# Mutating a minibinder against thioredoxin

The target is thioredoxin from Actinomycetota.

Target sequence: MAIDVTDATFQVEVLDRSNSVPVIVDLWAPWCEPCKTLGPILEKHCDATNGKVVLAKVNVDENPSISMAFQVQSIPAVFILKDGAVMDGFVGVKPDHAIKEIVEALIPLGEAALQPVAEVALEPEPVVINDDFDNELAGLLPQVKTDEVAKSRYLEILDIMGTEDPRTAGYRRKLTAQLF

Starting binder sequence: SPRAQARALPEEVKREFRPVKRAMTRAYLRLLRRKGVPPTPAAMQRLRRAQQRVFLRMFFDLVARNQ

A model of the two together, with the target as the first chain:
């Protein structure tokens, strides 16, 4: 089923929904005659997917924020979103068979969403620390105030470890204490 | 005015997003380096999609606040 989407509903009806199914965004206006040809073709093929591909129709005259977000220069314009981002799109009218092929290519993404989804926790893999940074940092720390090479290496190791490494904050605090 | 405010919205979001985009790039390149993964076009495309996701969310969060 086609959904009429506005600046106020775009986040929920398109961005959030695209986490589950692909969403085709059809940008149109009442004065755009080619849009009136394309819209029904899109709707027919999306309806045939039984909710696996959703059509969101946006009247750009009434919804300037959506038009600005996608930097629309010409209509009809079509954007295909999945997981909160644009994956494909086109400008202008396409024949029925081309639209059918485009919509059918998206069905596999929607089929995954129609099955019961056990929430797979994206557990970070345990960080396998195959490094000797603890020993190296400990050895450098007494020298960081007086030895610029030691200070530079200490900072380099912290940059390599990054904010994701749970050790980094502690070693930054130790560096600050040693310097000041 | 409403018209001036509407024209300024994309630039306001771009300004706020720029440091986020830079931080995401730096963090991702650090991760690739730690894992020994080169920044291939495919790896960088994953970053671009993540950055667009954040940008669109920020954009429409701001739209929601201005209603």
């Amino acid at each position: 089923m086609a959904i009429d989407v506005t600046d106020a509903t775009f986040q929920v009806e398109v961005l959030d929904r695209s986490n589950s199914v692909p969403v085709i965004v059809d940008l149109w206006a009442p004065w755009c005659e080619p849009c009136k040809t394309l819209g029904p073709i899109l709707e027919k093929h999306c309806d045939a997917t039984n909710g696996k591909v959703v059509l969101a129709k946006v009247n750009v005259d009434e919804n300037p924020s959506i038009s600005m977000a996608f930097q629309v220069q010409s209509i009809p314009a079509v954007f295909i979103l999945k997981d909160g981002a644009v994956m494909d799109g086109f400008v202008g009218v396409k024949p029925d068979h081309a639209i059918k092929e485009i919509v059918e290519a998206l069905i596999p993404l929607g089929e995954a969403a129609l099955q019961p989804v056990a929430e797979v926790a994206l557990e970070p893999e345990p960080v396998v620390i195959n490094d000797d940074f603890d020993n190296e940092l400990a050895g450098l720390l007494p020298q960081v105030k007086t030895d610029e090479v030691a200070k530079s290496r200490y900072l380099e190791i912290l940059d390599i470890m990054g904010t994701e490494d749970p050790r980094t904050a502690g070693y930054r605090r130790k560096l600050t204490a040693q310097l000041f | 005015s409403p018209r001036a405010q509407a024209r300024a919205l994309p630039e306001e979001v771009k300004r706020e997003f720029r440091p986020v985009k830079r931080a995401m790039t730096r963090a991702y390149l650090r991760l690739l380096r730690r894992k020994g993964v080169p920044p291939t076009p495919a790896a960088m495309q994953r970053l671009r999609r993540a950055q667009q996701r954040v940008f669109l969310r920020m954009f429409f969060d701001l739209v929601a606040r201005n209603q």

All structures and binding effects here are computed predictions, not measurements.

## R53Y/R57I

Would R53Y/R57I compromise the binder's hold on the target?

Prediction: Yes, probably severely.

In the binder's second helix, R53 rests against target G84, while R57 touches target Q11 and forms a salt bridge with D16. The mutations remove both positive charges, and the variant has no reliable pose. Isoleucine cannot form that bridge, a plausible cost, but either mutation could be responsible. The starting design remains the baseline.

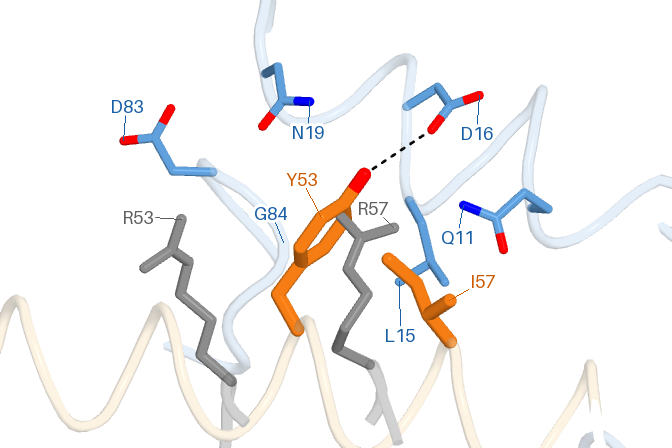
R53Y/R57I, with old side chains in gray, new ones in orange, and target residues, including Q11, D16 and G84, in blue. The close-ups each come from a single predicted structure, whose polar contacts are dashed; the text goes by what most predictions agree on, which may be fewer bonds.

## L56I

Can you tell how binding shifts, if at all, with L56I?

Prediction: It shifts sharply downward.

Binder L56, in the second helix, lies against target L15. Isoleucine is just as large and hydrophobic, yet no convincing complex emerges. Shape may be the reason: isoleucine branches right beside the backbone, which restricts how it fits in a helix. The baseline keeps leucine.

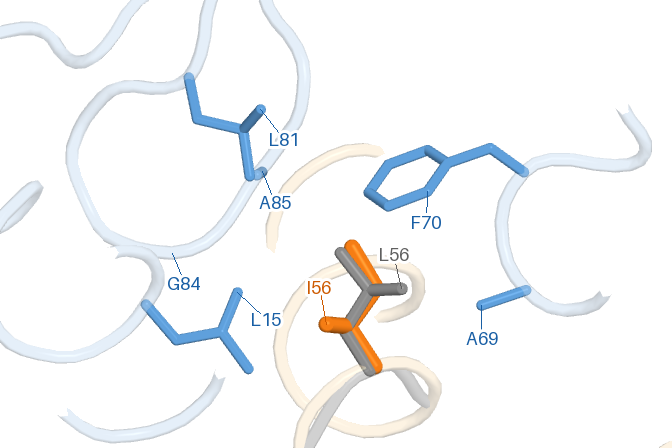
L56I, laid onto the earlier design's pose, near target L15, A69, F70 and L81.

## F59K

Would F59K strengthen the binder's grip?

Prediction: No, the modelled grip is far weaker.

From the second helix, binder F59 covers target S65, M68 and A69. Lysine replaces a flat ring with a flexible, charged chain, and the binder's placement becomes uncertain. This largely nonpolar patch probably offers little to compensate for burying a charge. The mutation is dropped.

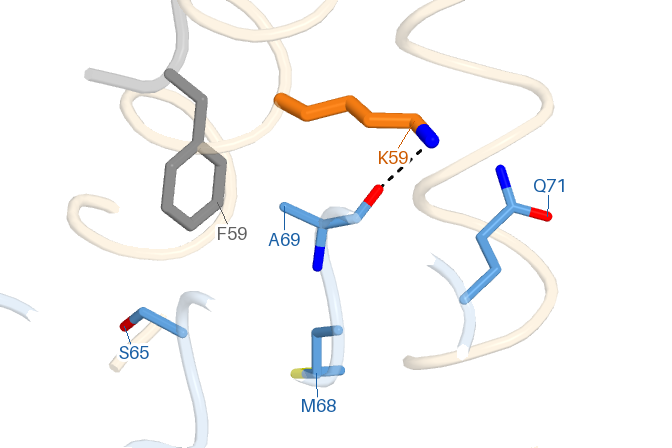
F59K beside target S65, M68, A69 and Q71.

## F60L

Is F60L likely to loosen the binder's hold?

Prediction: Yes, it is expected to loosen it greatly.

Binder F60, also in the second helix, nestles among target F10, Q11, I66 and A69. Leucine preserves the hydrophobic character, but the variant finds no dependable pose. The pocket seems to call for the breadth of an aromatic ring, perhaps because target F10 is aromatic too. The baseline stands.

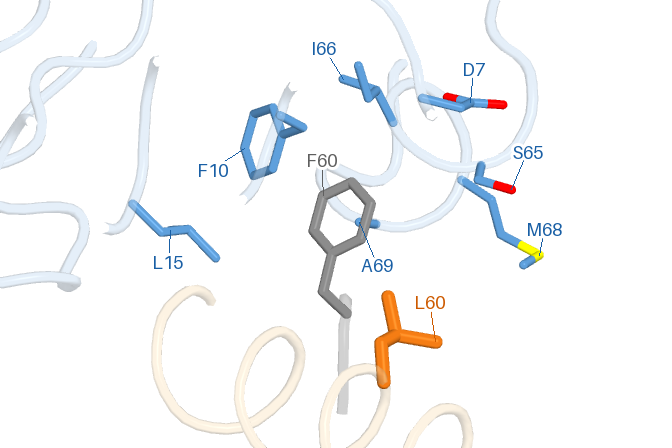
F60L among target F10, L15, I66 and A69.

## L31R

How does binding shift, if at all, with L31R?

Prediction: It shifts upward, and this variant becomes the baseline.

L31, in the binder's first helix, has no lasting contact with the target. Arginine reaches farther and can donate hydrogen bonds, which it makes to the backbone of target A121 and E123.

The pose also moves: binder M24 meets target V127, binder Y28 hydrogen bonds to the backbone of target L122, and binder R46 leans on target E123. The gain may come from engaging this whole stretch of the target.

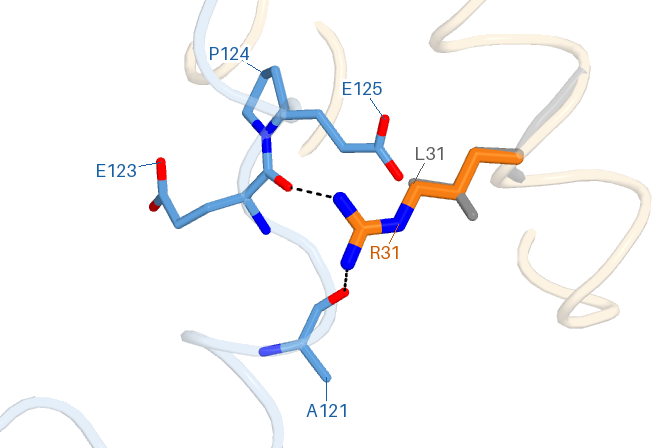
L31R, with the old binder laid onto the new pose, near target A121, E123, P124 and E125.

## F60M

Would F60M strengthen how the binder grips the target?

Prediction: No, the computed grip weakens drastically.

In this baseline, binder F60 contacts target F10, Q11, L15, I66 and A69. Methionine is nonpolar and adaptable, but it leaves the complex poorly defined. Leucine and methionine now point to the same inference: hydrophobicity alone does not replace the rigid ring. F60 stays.

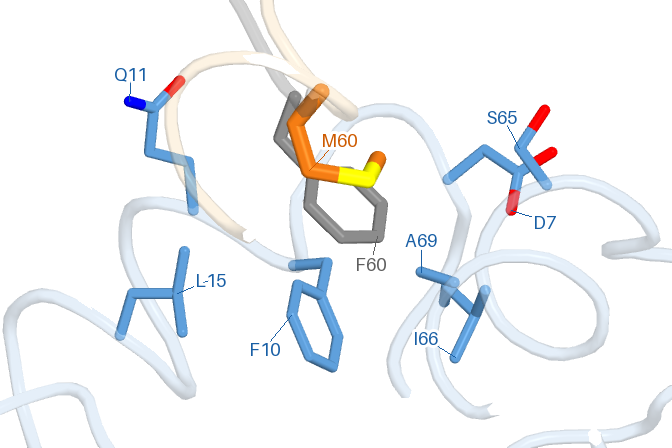
F60M among target F10, Q11, L15, I66 and A69.

## R49W/A50S

Would R49W/A50S compromise the hold on the target?

Prediction: Yes, likely by a wide margin.

In the binder's second helix, R49 grazes target A85, V86 and M87, and A50 sits against target P124. With tryptophan and serine, no trustworthy pose appears. The bulky ring may fit poorly beside the target strand, or the hydroxyl may suit the proline less well; the pair cannot tell us which. Neither is kept.

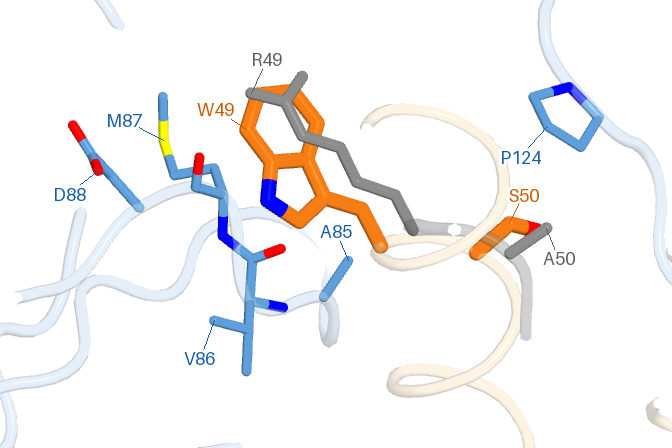
R49W/A50S near target A85, V86, M87 and P124.

## R46E

Which way, if any, does binding move with R46E?

Prediction: It moves downward.

Binder R46, in the second helix, lies along target L122, E123 and P124. Glutamate gives up those contacts and only brushes target V120. It is shorter and negatively charged, so lost reach and repulsion from this acidic stretch are both reasonable explanations. The baseline retains arginine.

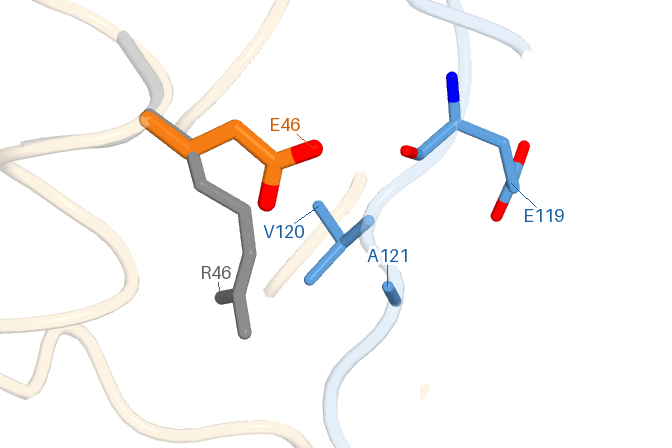
R46E, with the old binder laid onto the new pose, near target E119, V120 and A121.

## P10L/L56Y

Would P10L/L56Y give the binder a stronger grip?

Prediction: Yes, modelled binding strengthens, and both mutations enter the baseline.

In the binder's first helix, L10 touches target M68, as proline does. In the second, Y56 keeps the contact with target L15 and extends to V86. Binder R3 and A6 gain contact with target M68, and A6 also with S65, while binder F59 loses target M68 and binder F60 loses target Q11.

Tyrosine's ring may span the nonpolar surface better, and leucine may favor the helix more than proline does. Because they arrive together, neither can take the credit alone.

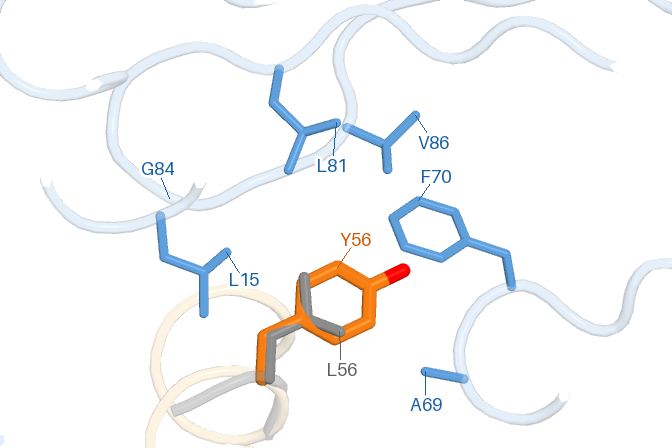
L56Y among target L15, A69, F70 and V86.

## K35N/Q52I

Is K35N/Q52I likely to compromise the binder's hold?

Prediction: Yes, a large loss is expected.

Binder K35, in the first helix, skims target A121, whereas asparagine settles against L122. Binder Q52, in the second, touches target A85 and V86 and hydrogen bonds to the V86 backbone; isoleucine retains only the A85 contact. Binder R31 also loses its bond to target A121, amid other rearrangements.

An isoleucine side chain cannot hydrogen bond, which makes Q52I a suspect, though its effect is not isolated. Both mutations are discarded.

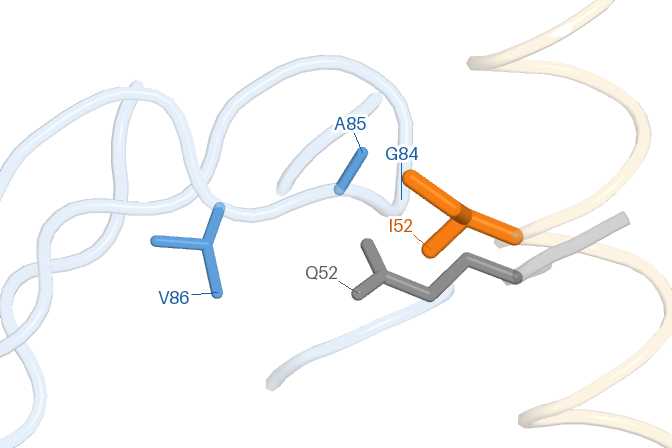
Q52I beside target G84, A85 and V86.

## A50V

Can you say whether binding shifts with A50V?

Prediction: It stays about level.

Valine keeps binder A50's contact with target P124 and adds P126. Elsewhere, gains come with losses: for example, binder L47 meets target P124, while binder V54 leaves target V127. These changes may cancel, so an added contact need not mean a better design. The baseline keeps alanine.

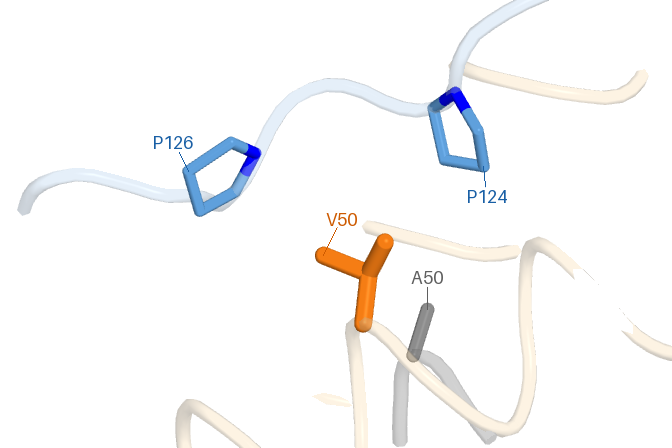
A50V next to target P124 and P126.

## L10Y

Would L10Y strengthen the grip on the target?

Prediction: Yes, computed binding strengthens, making this the new baseline.

Binder L10 reaches only target M68, whereas tyrosine spreads across M68, A69 and Q71. Binder F60 regains target Q11, although binder R3 and A6 lose their recently acquired contacts. A broad ring with a polar tip plausibly suits a patch where nonpolar side chains meet a glutamine. Here a single mutation accounts for the gain.

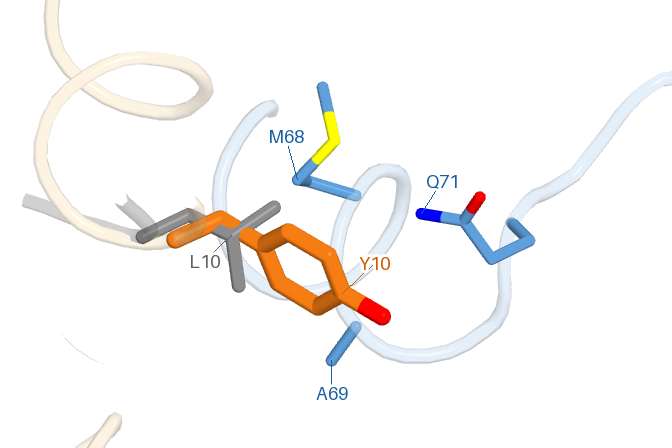
L10Y beside target M68, A69 and Q71.

## A6Y

Would A6Y undermine the binder's hold?

Prediction: Yes, probably to a great degree.

Binder A6, early in the first helix, touches target P64. Tyrosine touches both P64 and S65, so the contacts do not explain the loss. One possibility is that a large ring is hard to accommodate so near the target helix. Alanine stays.

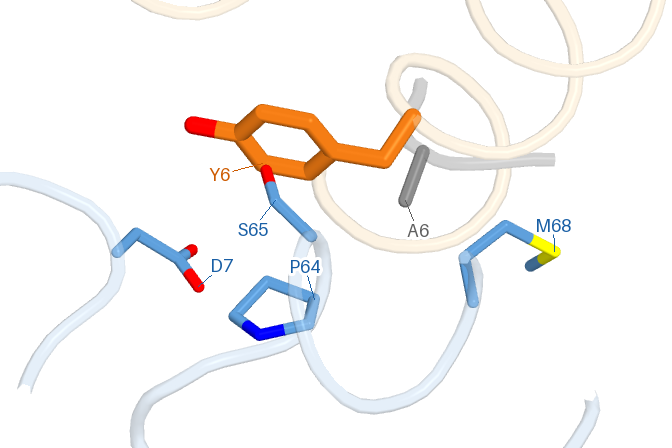
A6Y near target D7, P64, S65 and M68.

## M24I/A50D

How, if at all, does binding shift with M24I/A50D?

Prediction: It hardly shifts.

Binder M24, in the first helix, contacts target V127, and binder A50 contacts target P124. Neither replacement keeps a steady partner. The pose moves, and binder Y28 and R31 lose hydrogen bonds to target L122 and A121, respectively. Meanwhile, binder R49 gains bonds to the backbone of target K82 and A85, which may compensate. The baseline is unchanged.

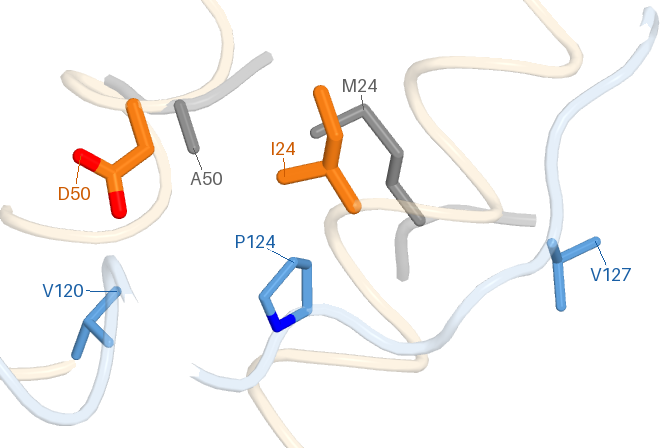
M24I/A50D with target V120, P124 and V127.

## K14Q/V54T

Would K14Q/V54T tighten the binder's grip?

Prediction: No, modelled binding stays roughly where it is.

At binder position 14, in the first helix, neither lysine nor glutamine steadily engages the target. In the second helix, threonine resembles V54 in shape but is more polar, and its contact with target V127 is faint. That contact appears to matter little. Neither mutation is carried forward.

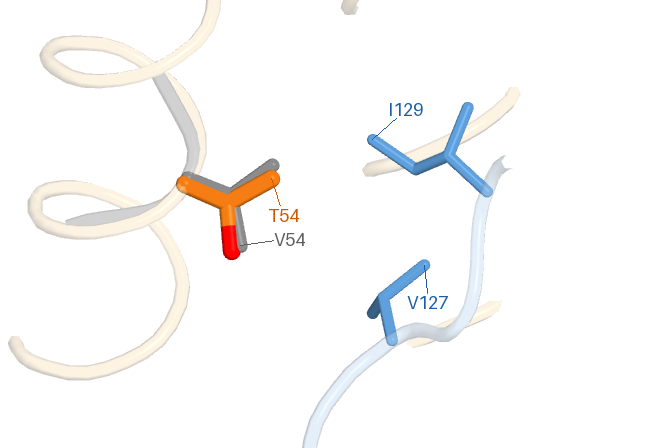
V54T near target V127 and I129.

## A50L/D61E

Could you tell how binding shifts, if at all, with A50L/D61E?

Prediction: It shows no real shift.

Leucine preserves binder A50's contact with target P124. Farther along the second helix, D61 hydrogen bonds to target Q11, while the longer glutamate finds no stable partner. Binder R49 gains a bond to the backbone of target K82, and binder R46 leaves target L122 and E123. The Q11 bond may be dispensable, or its loss offset. The baseline stays.

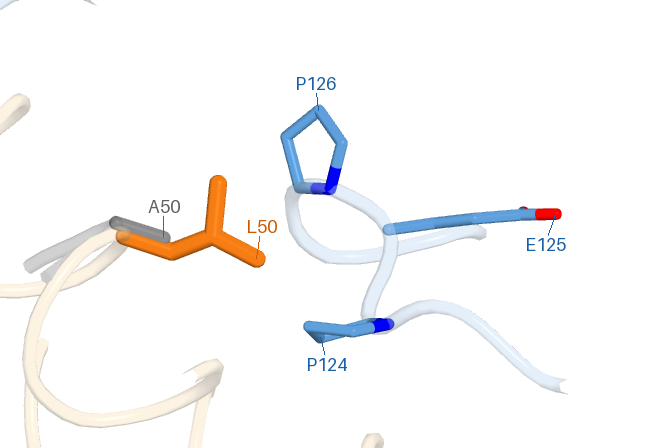
A50L beside target P124, E125 and P126.

## What the target wants from a binder

The best design carries P10Y/L31R/L56Y, with position 10 changed by way of leucine. It is predicted to bind far better than the start, through a confidently modelled interface.

Final binder sequence: SPRAQARALYEEVKREFRPVKRAMTRAYLRRLRRKGVPPTPAAMQRLRRAQQRVFYRMFFDLVARNQ

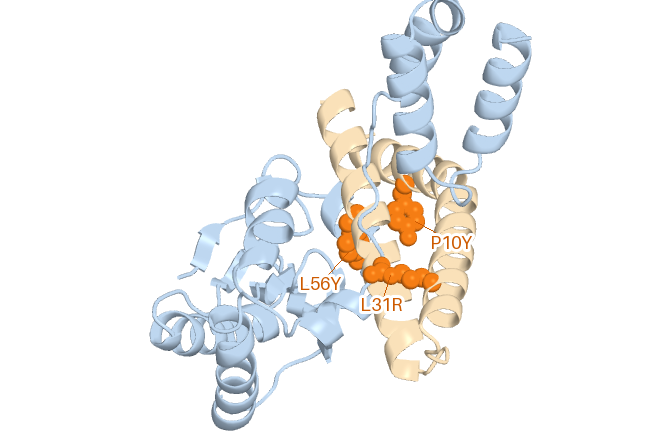
The whole final complex, with the target pale blue, the binder pale orange and the P10Y/L31R/L56Y side chains as orange spheres.

The predictions favor aromatic side chains against the target's nonpolar surface. Binder F60 sits among target F10, I66 and A69, binder F59 covers target S65 and A69, and binder Y10 reaches target M68, A69 and Q71. Binder Y56 spans target L15, A69 and V86, though its benefit is seen only alongside P10L.

Around that core, they favor long polar side chains: binder R31 bonding to the backbone of target A121 and E123, and binder R46 beside the same acidic stretch. Paired mutations suggest, less firmly, keeping binder Q52 for the target V86 backbone, binder R57 for target D16, and the arginines at binder positions 49 and 53. Binder position 50 looks tolerant, as do 14, 24, 54 and 61 on thinner evidence.

On the binder, the predictions argue against replacing F60 with leucine or methionine, putting lysine at 59 or isoleucine at 56, reversing the charge at 46, and placing a bulky ring at 6.